The target is an alkaline-shock protein from Chloroflexota, or possibly one domain of it. The site combines a helix bearing charged and aromatic side chains, neighboring strands and loops, and the N-terminal tail.

Target sequence: MSQQNRPPNQRQLPEGRIEVAPRAIASIVANAVGQSYGVVGMAPHTFREGVAQVLHQRDAHRGVDVRIGDDWVEIDLYIIVGYGMRIAEVARNVQENVRYAVERALGMPVARVNVRVQGLKN

The starting binder is a nanobody (VHH): EVQLVESGGGVVQPGGSLRLSCAASGFTISIYNMYWYRQAAGIERELIASILSSGRTIYVDSVKGRFTISRDNSENTMYLQMNSLRAEDTGLYYCTALPDLSNDSGEVDGLYWGQGTLVTVSS

Folding the sequences together gives this model.
């Protein structure tokens, strides 16, 4: 039926690559988001009604959730968008920038980039 | 039911060109992200080019400027135009596809792989 082959693992390390990669990927994602037009910054993924909290740059990775599968990556990220921006366009551009950055860094397809706009800020 | 068939591989001299094709059936390529990988002997398969459902393209540095990924939605076929070929480009070339599940709660079903097409660059 399917000729599905996944790339072989680079080496047999029980936990090293998998456990380290999510934090490293989160940093790559946060950097790509921070360079995206219309984004003020990352937000914590914890919902807080009525608060547009922007994470300090050193903590921006905390606004990113990364899940690494066998042959792909899934990403959820939380952002604050500037007033006057077209939110859907900002979100789409963030998705593409993040996918680009992650695919270049990992050489793995990104199955999902969920962009959650937690609020607006000037 | 889902099938990807690569073709267009062959033997070429350094500096030559080839165009690879990836014919898809069982799904519509226009709403998928599509990928080219290559595998040299004894090495892990590597992602070299992507074309997103939006039409945006992504290349690794080793092929950027020499390879062009494209697709023809009416033929449900993706292409890889390879120019200025080098000995290091020799390998088995695979295409694959992945739906963009952004804003979707669906599970990832895994990658769909073709059988590959062999490219040999030899003097």
């Amino acid at each position: 039926m399917s000729q599905q082959n996944r790339p072989p693992n680079q080496r047999q390390l029980p936990e090293g690559r998998i456990e380290v990669a999510p934090r490293a990927i989160a940093s790559i994602v946060a950097n790509a988001v921070g360079q995206s037009y219309g984004v003020v910054g990352m937000a914590p993924h914890t919902f807080r009604e009525g608060v547009a909290q922007v994470l300090h740059q050193r903590d921006a990775h905390r606004g990113v959730d990364v899940r690494i599968g066998d042959d792909w990556v899934e990403i959820d990220l939380y952002i604050i968008v500037g007033y006057g921006m077209r939110i859907a366009e900002v979100a789409r551009n963030v998705q593409e920038n993040v996918r680009y950055a992650v695919e270049r860094a990992l050489g793995m397809p990104v199955a999902r980039v969920n962009v959650r706009v937690q609020g607006l800020k000037n | 039911e889902v099938q990807l068939v690569e073709s267009g591989g062959g033997v070429v001299q350094p500096g030559g060109s080839l165009r690879l094709s990836c014919a898809a059936s069982g799904f519509t390529i226009s709403i998928y992200n599509m990928y080219w990988y290559r595998q040299a002997a004894g090495i892990e398969r590597e992602l070299i080019a992507s074309i997103l459902s939006s039409g945006r393209t992504i290349y690794v540095d080793s092929v950027k400027g020499r390879f062009t990924i494209s697709r023809d939605n009416s033929e449900n076929t993706m292409y890889l135009q390879m120019n200025s070929l080098r000995a290091e480009d020799t390998g088995l070339y695979y295409c694959t596809a992945l739906p963009d599940l952004s804003n979707d709660s669906g599970e990832v079903d895994g990658l769909y792989w073709g059988q590959g097409t062999l490219v040999t660059v030899s003097s």

Numbering runs sequentially along each chain and follows no antibody scheme. The binder's three variable loops, CDR1 to CDR3, sit on a framework that also meets the target. All structures and effects on binding are computed, so they are plausible estimates rather than measurements.

## Round 1: I58L

The binder's I58, in CDR2, rests against Y100 and E103 on the target helix. What does I58L do?

Prediction: The modelled interaction gets much weaker, and no reliable pose emerges. Leucine matches isoleucine in size but branches farther from the backbone, so shape may matter here. The starting design remains the running best.

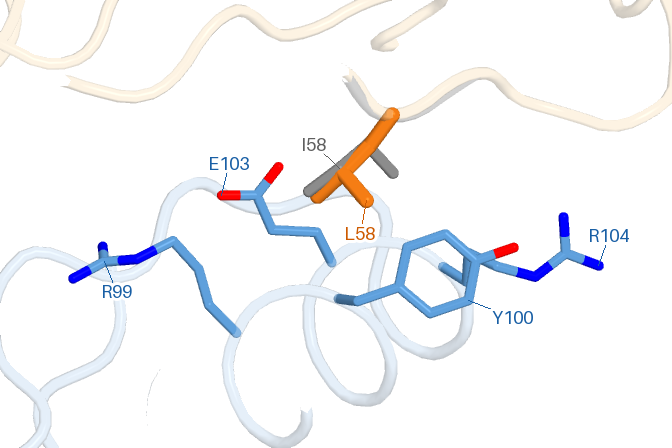
I58L laid onto the earlier pose, with the old side chain gray, the new one orange, and target R99, Y100, E103 and R104 blue. Throughout, dashed lines are the polar contacts of just the one model drawn; the discussion ignores those that don't recur across predictions.

## Round 2: L101Y and N103A

In the binder's CDR3, L101 makes backbone hydrogen bonds to target A111 and R112 and leans on the latter, while the backbone of N103 bonds to target N114. How do L101Y and N103A fare together?

Prediction: The pair is computed to be highly unfavorable, leaving the binder's placement uncertain. A bulky tyrosine might disturb the backbone pairing, but the two edits cannot be judged separately.

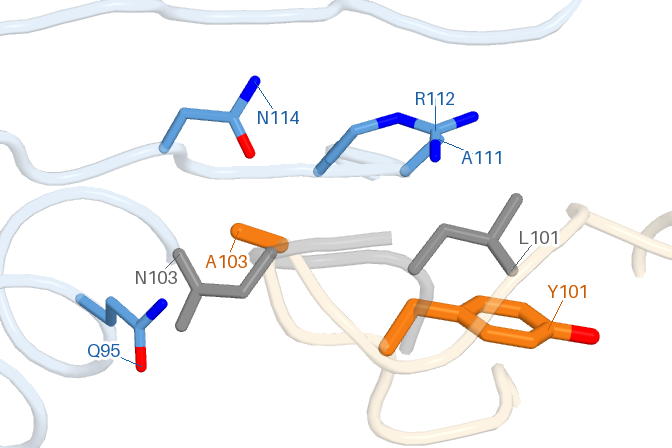
L101Y and N103A with target Q95, A111, R112 and N114.

## Round 3: S50D

The binder's S50, in CDR2, hydrogen-bonds to target E103. What follows from S50D?

Prediction: The edit is predicted to be very damaging. No dependable pose is found, but placing a negative charge beside a glutamate probably causes repulsion.

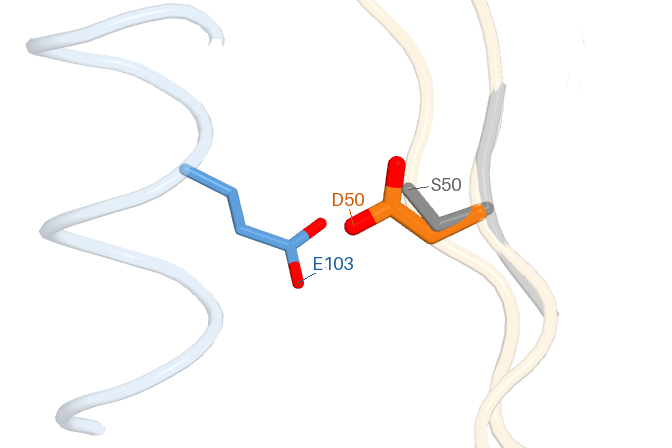
S50D laid onto the earlier pose beside target E103.

## Round 4: Y35W and S102N

Binder Y35 in CDR1 lies against target P109, and binder S102 in CDR3 hydrogen-bonds to the backbone of target V113. What happens with Y35W and S102N?

Prediction: The modelled interaction gets far weaker, with no settled arrangement of the chains. Both side chains grow, so crowding at either position could be responsible.

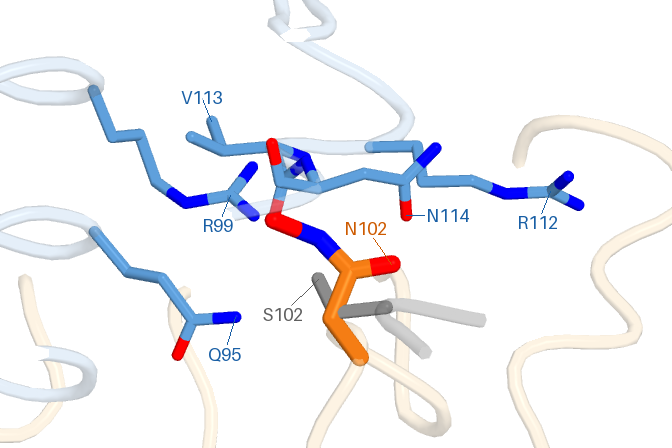
S102N with target Q95, R99, R112, V113 and N114.

## Round 5: L101E and S102Y

The binder's L101 and S102 run alongside target A111, R112 and V113. What is the effect of L101E with S102Y?

Prediction: The combination is predicted to be very harmful, and its contacts are uncertain. Glutamate could in principle attract target R112, but its charge may be costly to bury, or tyrosine may not fit where serine sits.

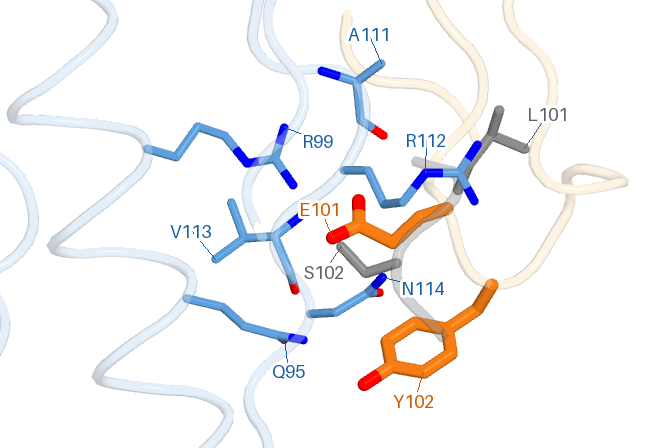
L101E and S102Y laid onto the earlier pose, with target Q95, R99, A111, R112, V113 and N114.

## Round 6: R56Y

The binder's R56, in CDR2, forms a salt bridge with target E96, bonds to its backbone, and touches target Y100. How does R56Y compare?

Prediction: The edit is predicted to be tolerated, with little overall change, and is not carried forward. The tyrosine finds no lasting contact, and binder S54 loses its hydrogen bond to target E96. This suggests that the bonds to E96 are dispensable.

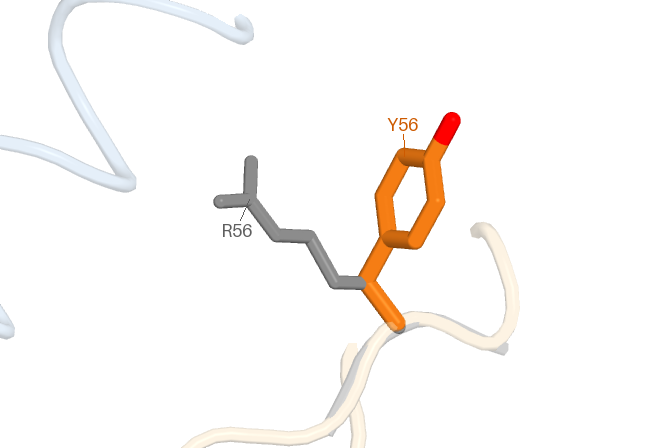
R56Y with the old binder laid onto the new pose and no target residue near enough to draw.

## Round 7: S105Y and L111I

In the binder's CDR3, S105 only grazes target R112, while L111 sits against target D71. What comes of S105Y and L111I?

Prediction: Together they are computed to be unfavorable, and the pose is unclear. Either the added ring or the shifted branch might alter how the loop lies.

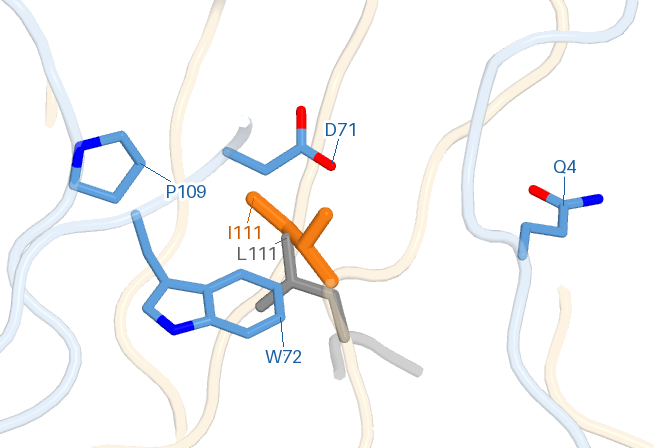
L111I with target Q4, D71, W72 and P109.

## Round 8: V108L

The binder's V108, in CDR3, nestles against target W72 and E74. What does the extra carbon of V108L do?

Prediction: The modelled interaction gets weaker, with no trustworthy pose to inspect. The space beside target W72 may suit a compact valine better than a longer leucine.

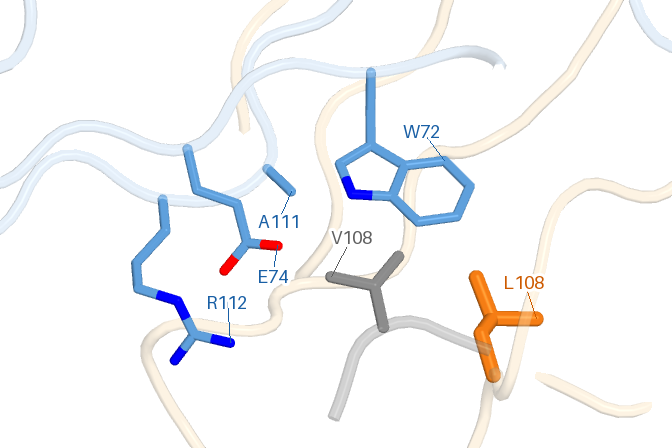
V108L laid onto the earlier pose, with target W72, E74, A111 and R112.

## Round 9: Y112N

The binder's Y112, at the end of CDR3, just brushes Q4 in the target's tail. How does Y112N fare?

Prediction: The edit is predicted to be harmful, and the binder cannot be placed reliably. So faint an original contact does not explain the result.

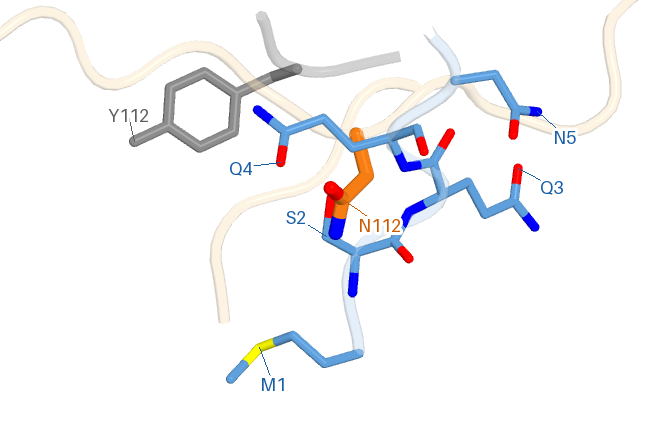
Y112N laid onto the earlier pose, with target M1, S2, Q3, Q4 and N5.

## Round 10: D100E

The binder's D100, in CDR3, forms a salt bridge with target R99. What happens when D100E keeps the charge and lengthens the side chain?

Prediction: The change is computed to be strongly unfavorable, leaving the contacts unresolved. Since the charge is the same, the extra length is the likely difficulty.

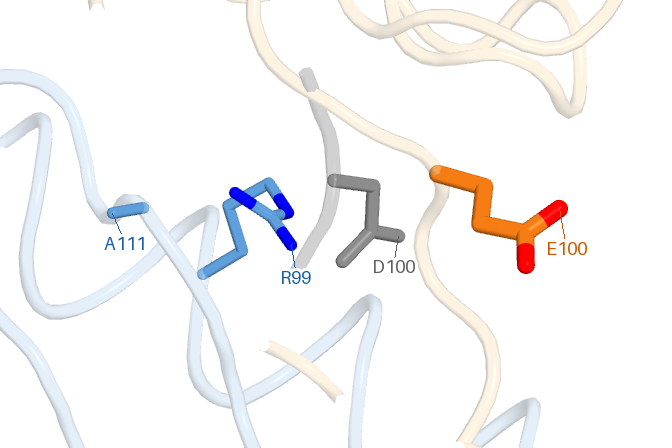
D100E with target R99 and A111.

## Round 11: I58N

The binder's I58 offers a nonpolar surface to target Y100 and E103. What does the polar replacement I58N do?

Prediction: The modelled interaction gets weaker, though the setback is smaller than with leucine. The pose is again doubtful. Taken together, the two edits suggest that isoleucine's particular shape counts, beyond its being nonpolar.

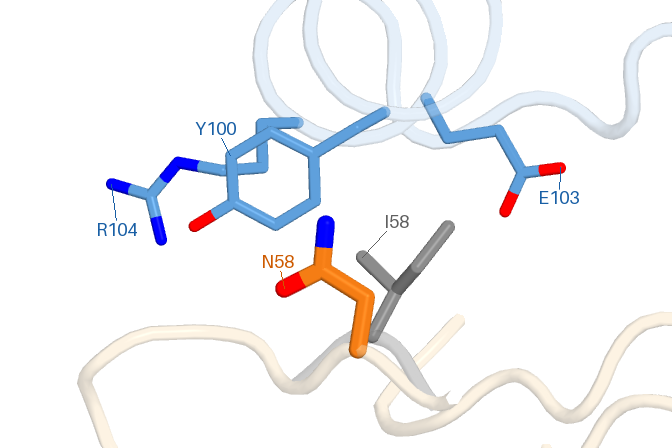
I58N laid onto the earlier pose, with target Y100, E103 and R104.

## Round 12: N33Y and Y112L

Binder N33, in CDR1, makes only glancing contact with target R99 and V110, as binder Y112 does with target Q4. What results from N33Y with Y112L?

Prediction: The pair is predicted to be harmless but brings no clear gain, so the running best stands. Binder Y33 lies against target R99 and hydrogen-bonds to it, while binder L112 has no steady partner.

Elsewhere, binder Y35, L52 and V108 gain packing on target E103, Y100 and A111, respectively. Binder S50, D61 and L111 lose their respective links to target E103, R104 and D71. The gains and losses may cancel.

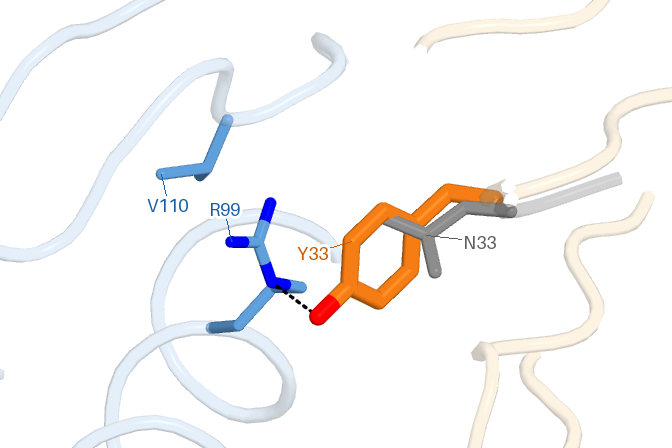
N33Y with target R99 and V110.

## Round 13: G106A

The binder's G106, in CDR3, hydrogen-bonds through its backbone to target R112. What does adding a methyl group with G106A do?

Prediction: The modelled interaction stays about the same, and the edit is not kept. The backbone bond survives, and binder Y35 gains contact with target E103. The loop apparently does not need glycine's flexibility here.

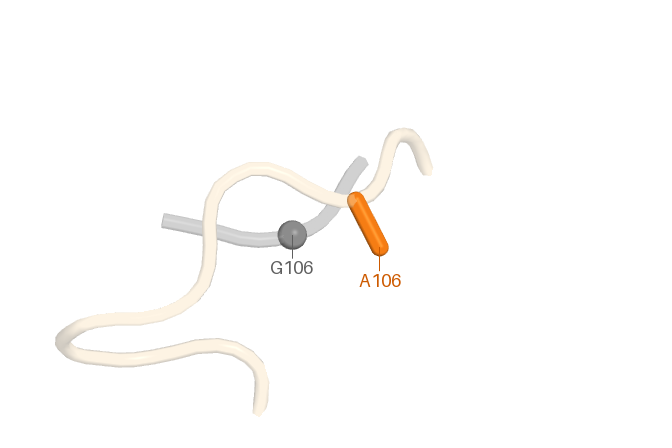
G106A with the old binder laid onto the new pose and no target residue close enough to show.

## Round 14: S102Q

The small hydroxyl side chain of binder S102 reaches the backbone of target V113. How does S102Q compare?

Prediction: The edit is predicted to be damaging, and no convincing pose appears. Glutamine can form hydrogen bonds too, but is probably too long for this one. That would fit the earlier paired edits that put asparagine or tyrosine here.

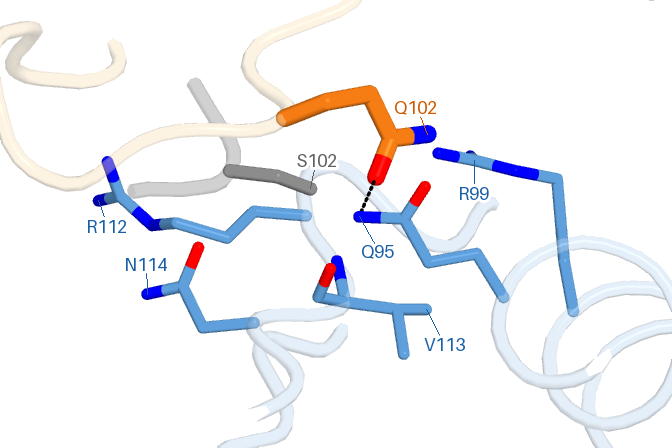
S102Q with target Q95, R99, R112, V113 and N114.

## Round 15: L101N

Binder L101 pairs its backbone with that of target A111, and both touches and hydrogen-bonds to target R112. What is the effect of L101N alone?

Prediction: The edit is computed to be favorable, and this design becomes the running best. Binder N101 keeps the pairing with target A111 and the packing on R112, though not the hydrogen bond to that arginine. Binder Y35 and V108 gain contact with target E103 and A111, respectively, while binder S50 and D61 lose their bonds to target E103 and R104.

A compact, neutral, polar side chain may suit this strand edge better than leucine does, although the contacts alone do not settle the reason.

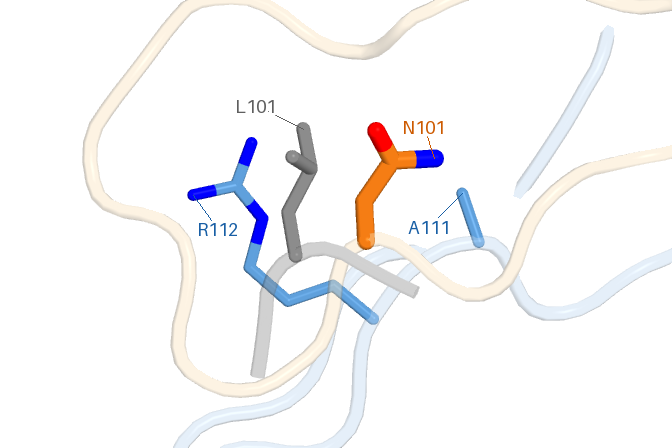
L101N with target A111 and R112.

## Round 16: V108G

In the running best, which now carries L101N, binder V108 touches target W72, E74 and A111. What follows from V108G?

Prediction: The modelled interaction gets much weaker, and the pose becomes uncertain. Glycine presumably removes the packing and loosens the loop. With leucine also unfavorable, valine appears close to the preferred size.

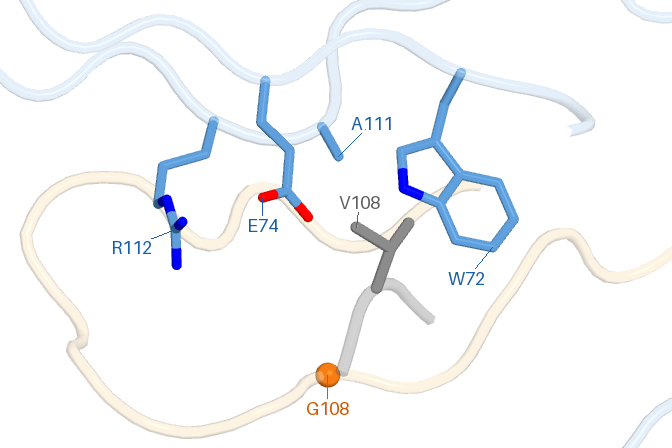
V108G with target W72, E74, A111 and R112.

## Round 17: D100N and N103G

Binder D100 pairs its charge with target R99, and the backbone of binder N103 bonds to target N114. What do D100N and N103G do to the running best?

Prediction: The pair is predicted to be highly advantageous and is carried forward. Binder N100 hydrogen-bonds to target R99 in place of the salt bridge, and binder G103 keeps the backbone bond. In the binder's framework, R45 gains a bond to the backbone of target P7 and contact with target N9, while Y94 settles against that same proline. Binder V108 loses touch with target A111.

A neutral residue of aspartate's size, a more flexible backbone, or both may let the binder sit better against the tail. Neither edit is tried alone, so neither can take the credit.

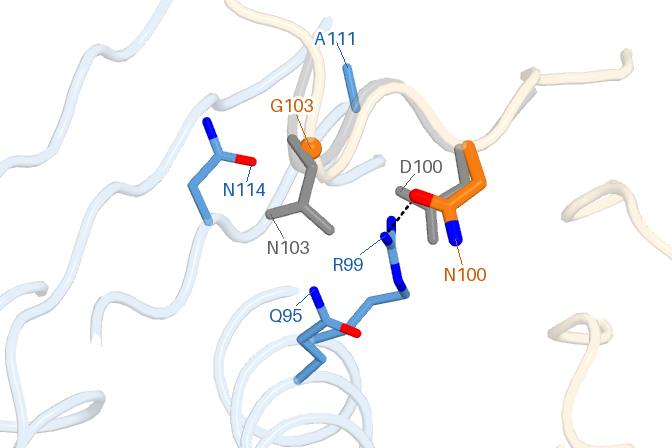
D100N and N103G with target Q95, R99, A111 and N114.

## The resulting design

The overall best carries D100N, L101N and N103G, and its modelled interaction is far stronger than that of the start, with a confidently predicted interface.

Final sequence: EVQLVESGGGVVQPGGSLRLSCAASGFTISIYNMYWYRQAAGIERELIASILSSGRTIYVDSVKGRFTISRDNSENTMYLQMNSLRAEDTGLYYCTALPNNSGDSGEVDGLYWGQGTLVTVSS

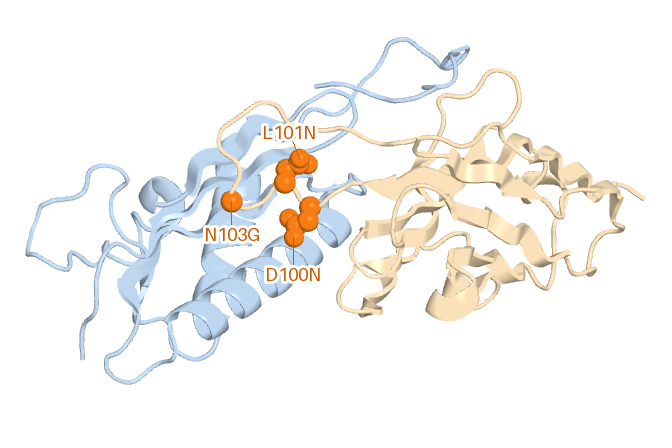
The whole final complex, with the target pale blue, the binder pale orange, and side chains that differ from the start as orange spheres.

## What this target wants

The predictions favor a CDR3 that lies along target A111 to N114, held largely by backbone hydrogen bonds. They prefer compact, uncharged residues at binder positions 100 to 103: asparagine at 101, serine at 102, and the jointly introduced asparagine at 100 and glycine at 103.

They also favor closely fitted packing, with binder I58 against target Y100 and binder V108 against target W72. In the final model, binder Y35 and L98 cover target P109, while binder R45, Y94 and G110 to W113 help hold the target's tail, though most of these positions are not tested individually. Binder positions 56 and 106 appear more forgiving.

The predictions argue against an acid at binder position 50, longer side chains at 100 or 102, leucine or asparagine at 58, leucine or glycine at 108, and asparagine at 112. At the closely fitted positions, they favor careful matching of length and branching, even between chemically similar residues.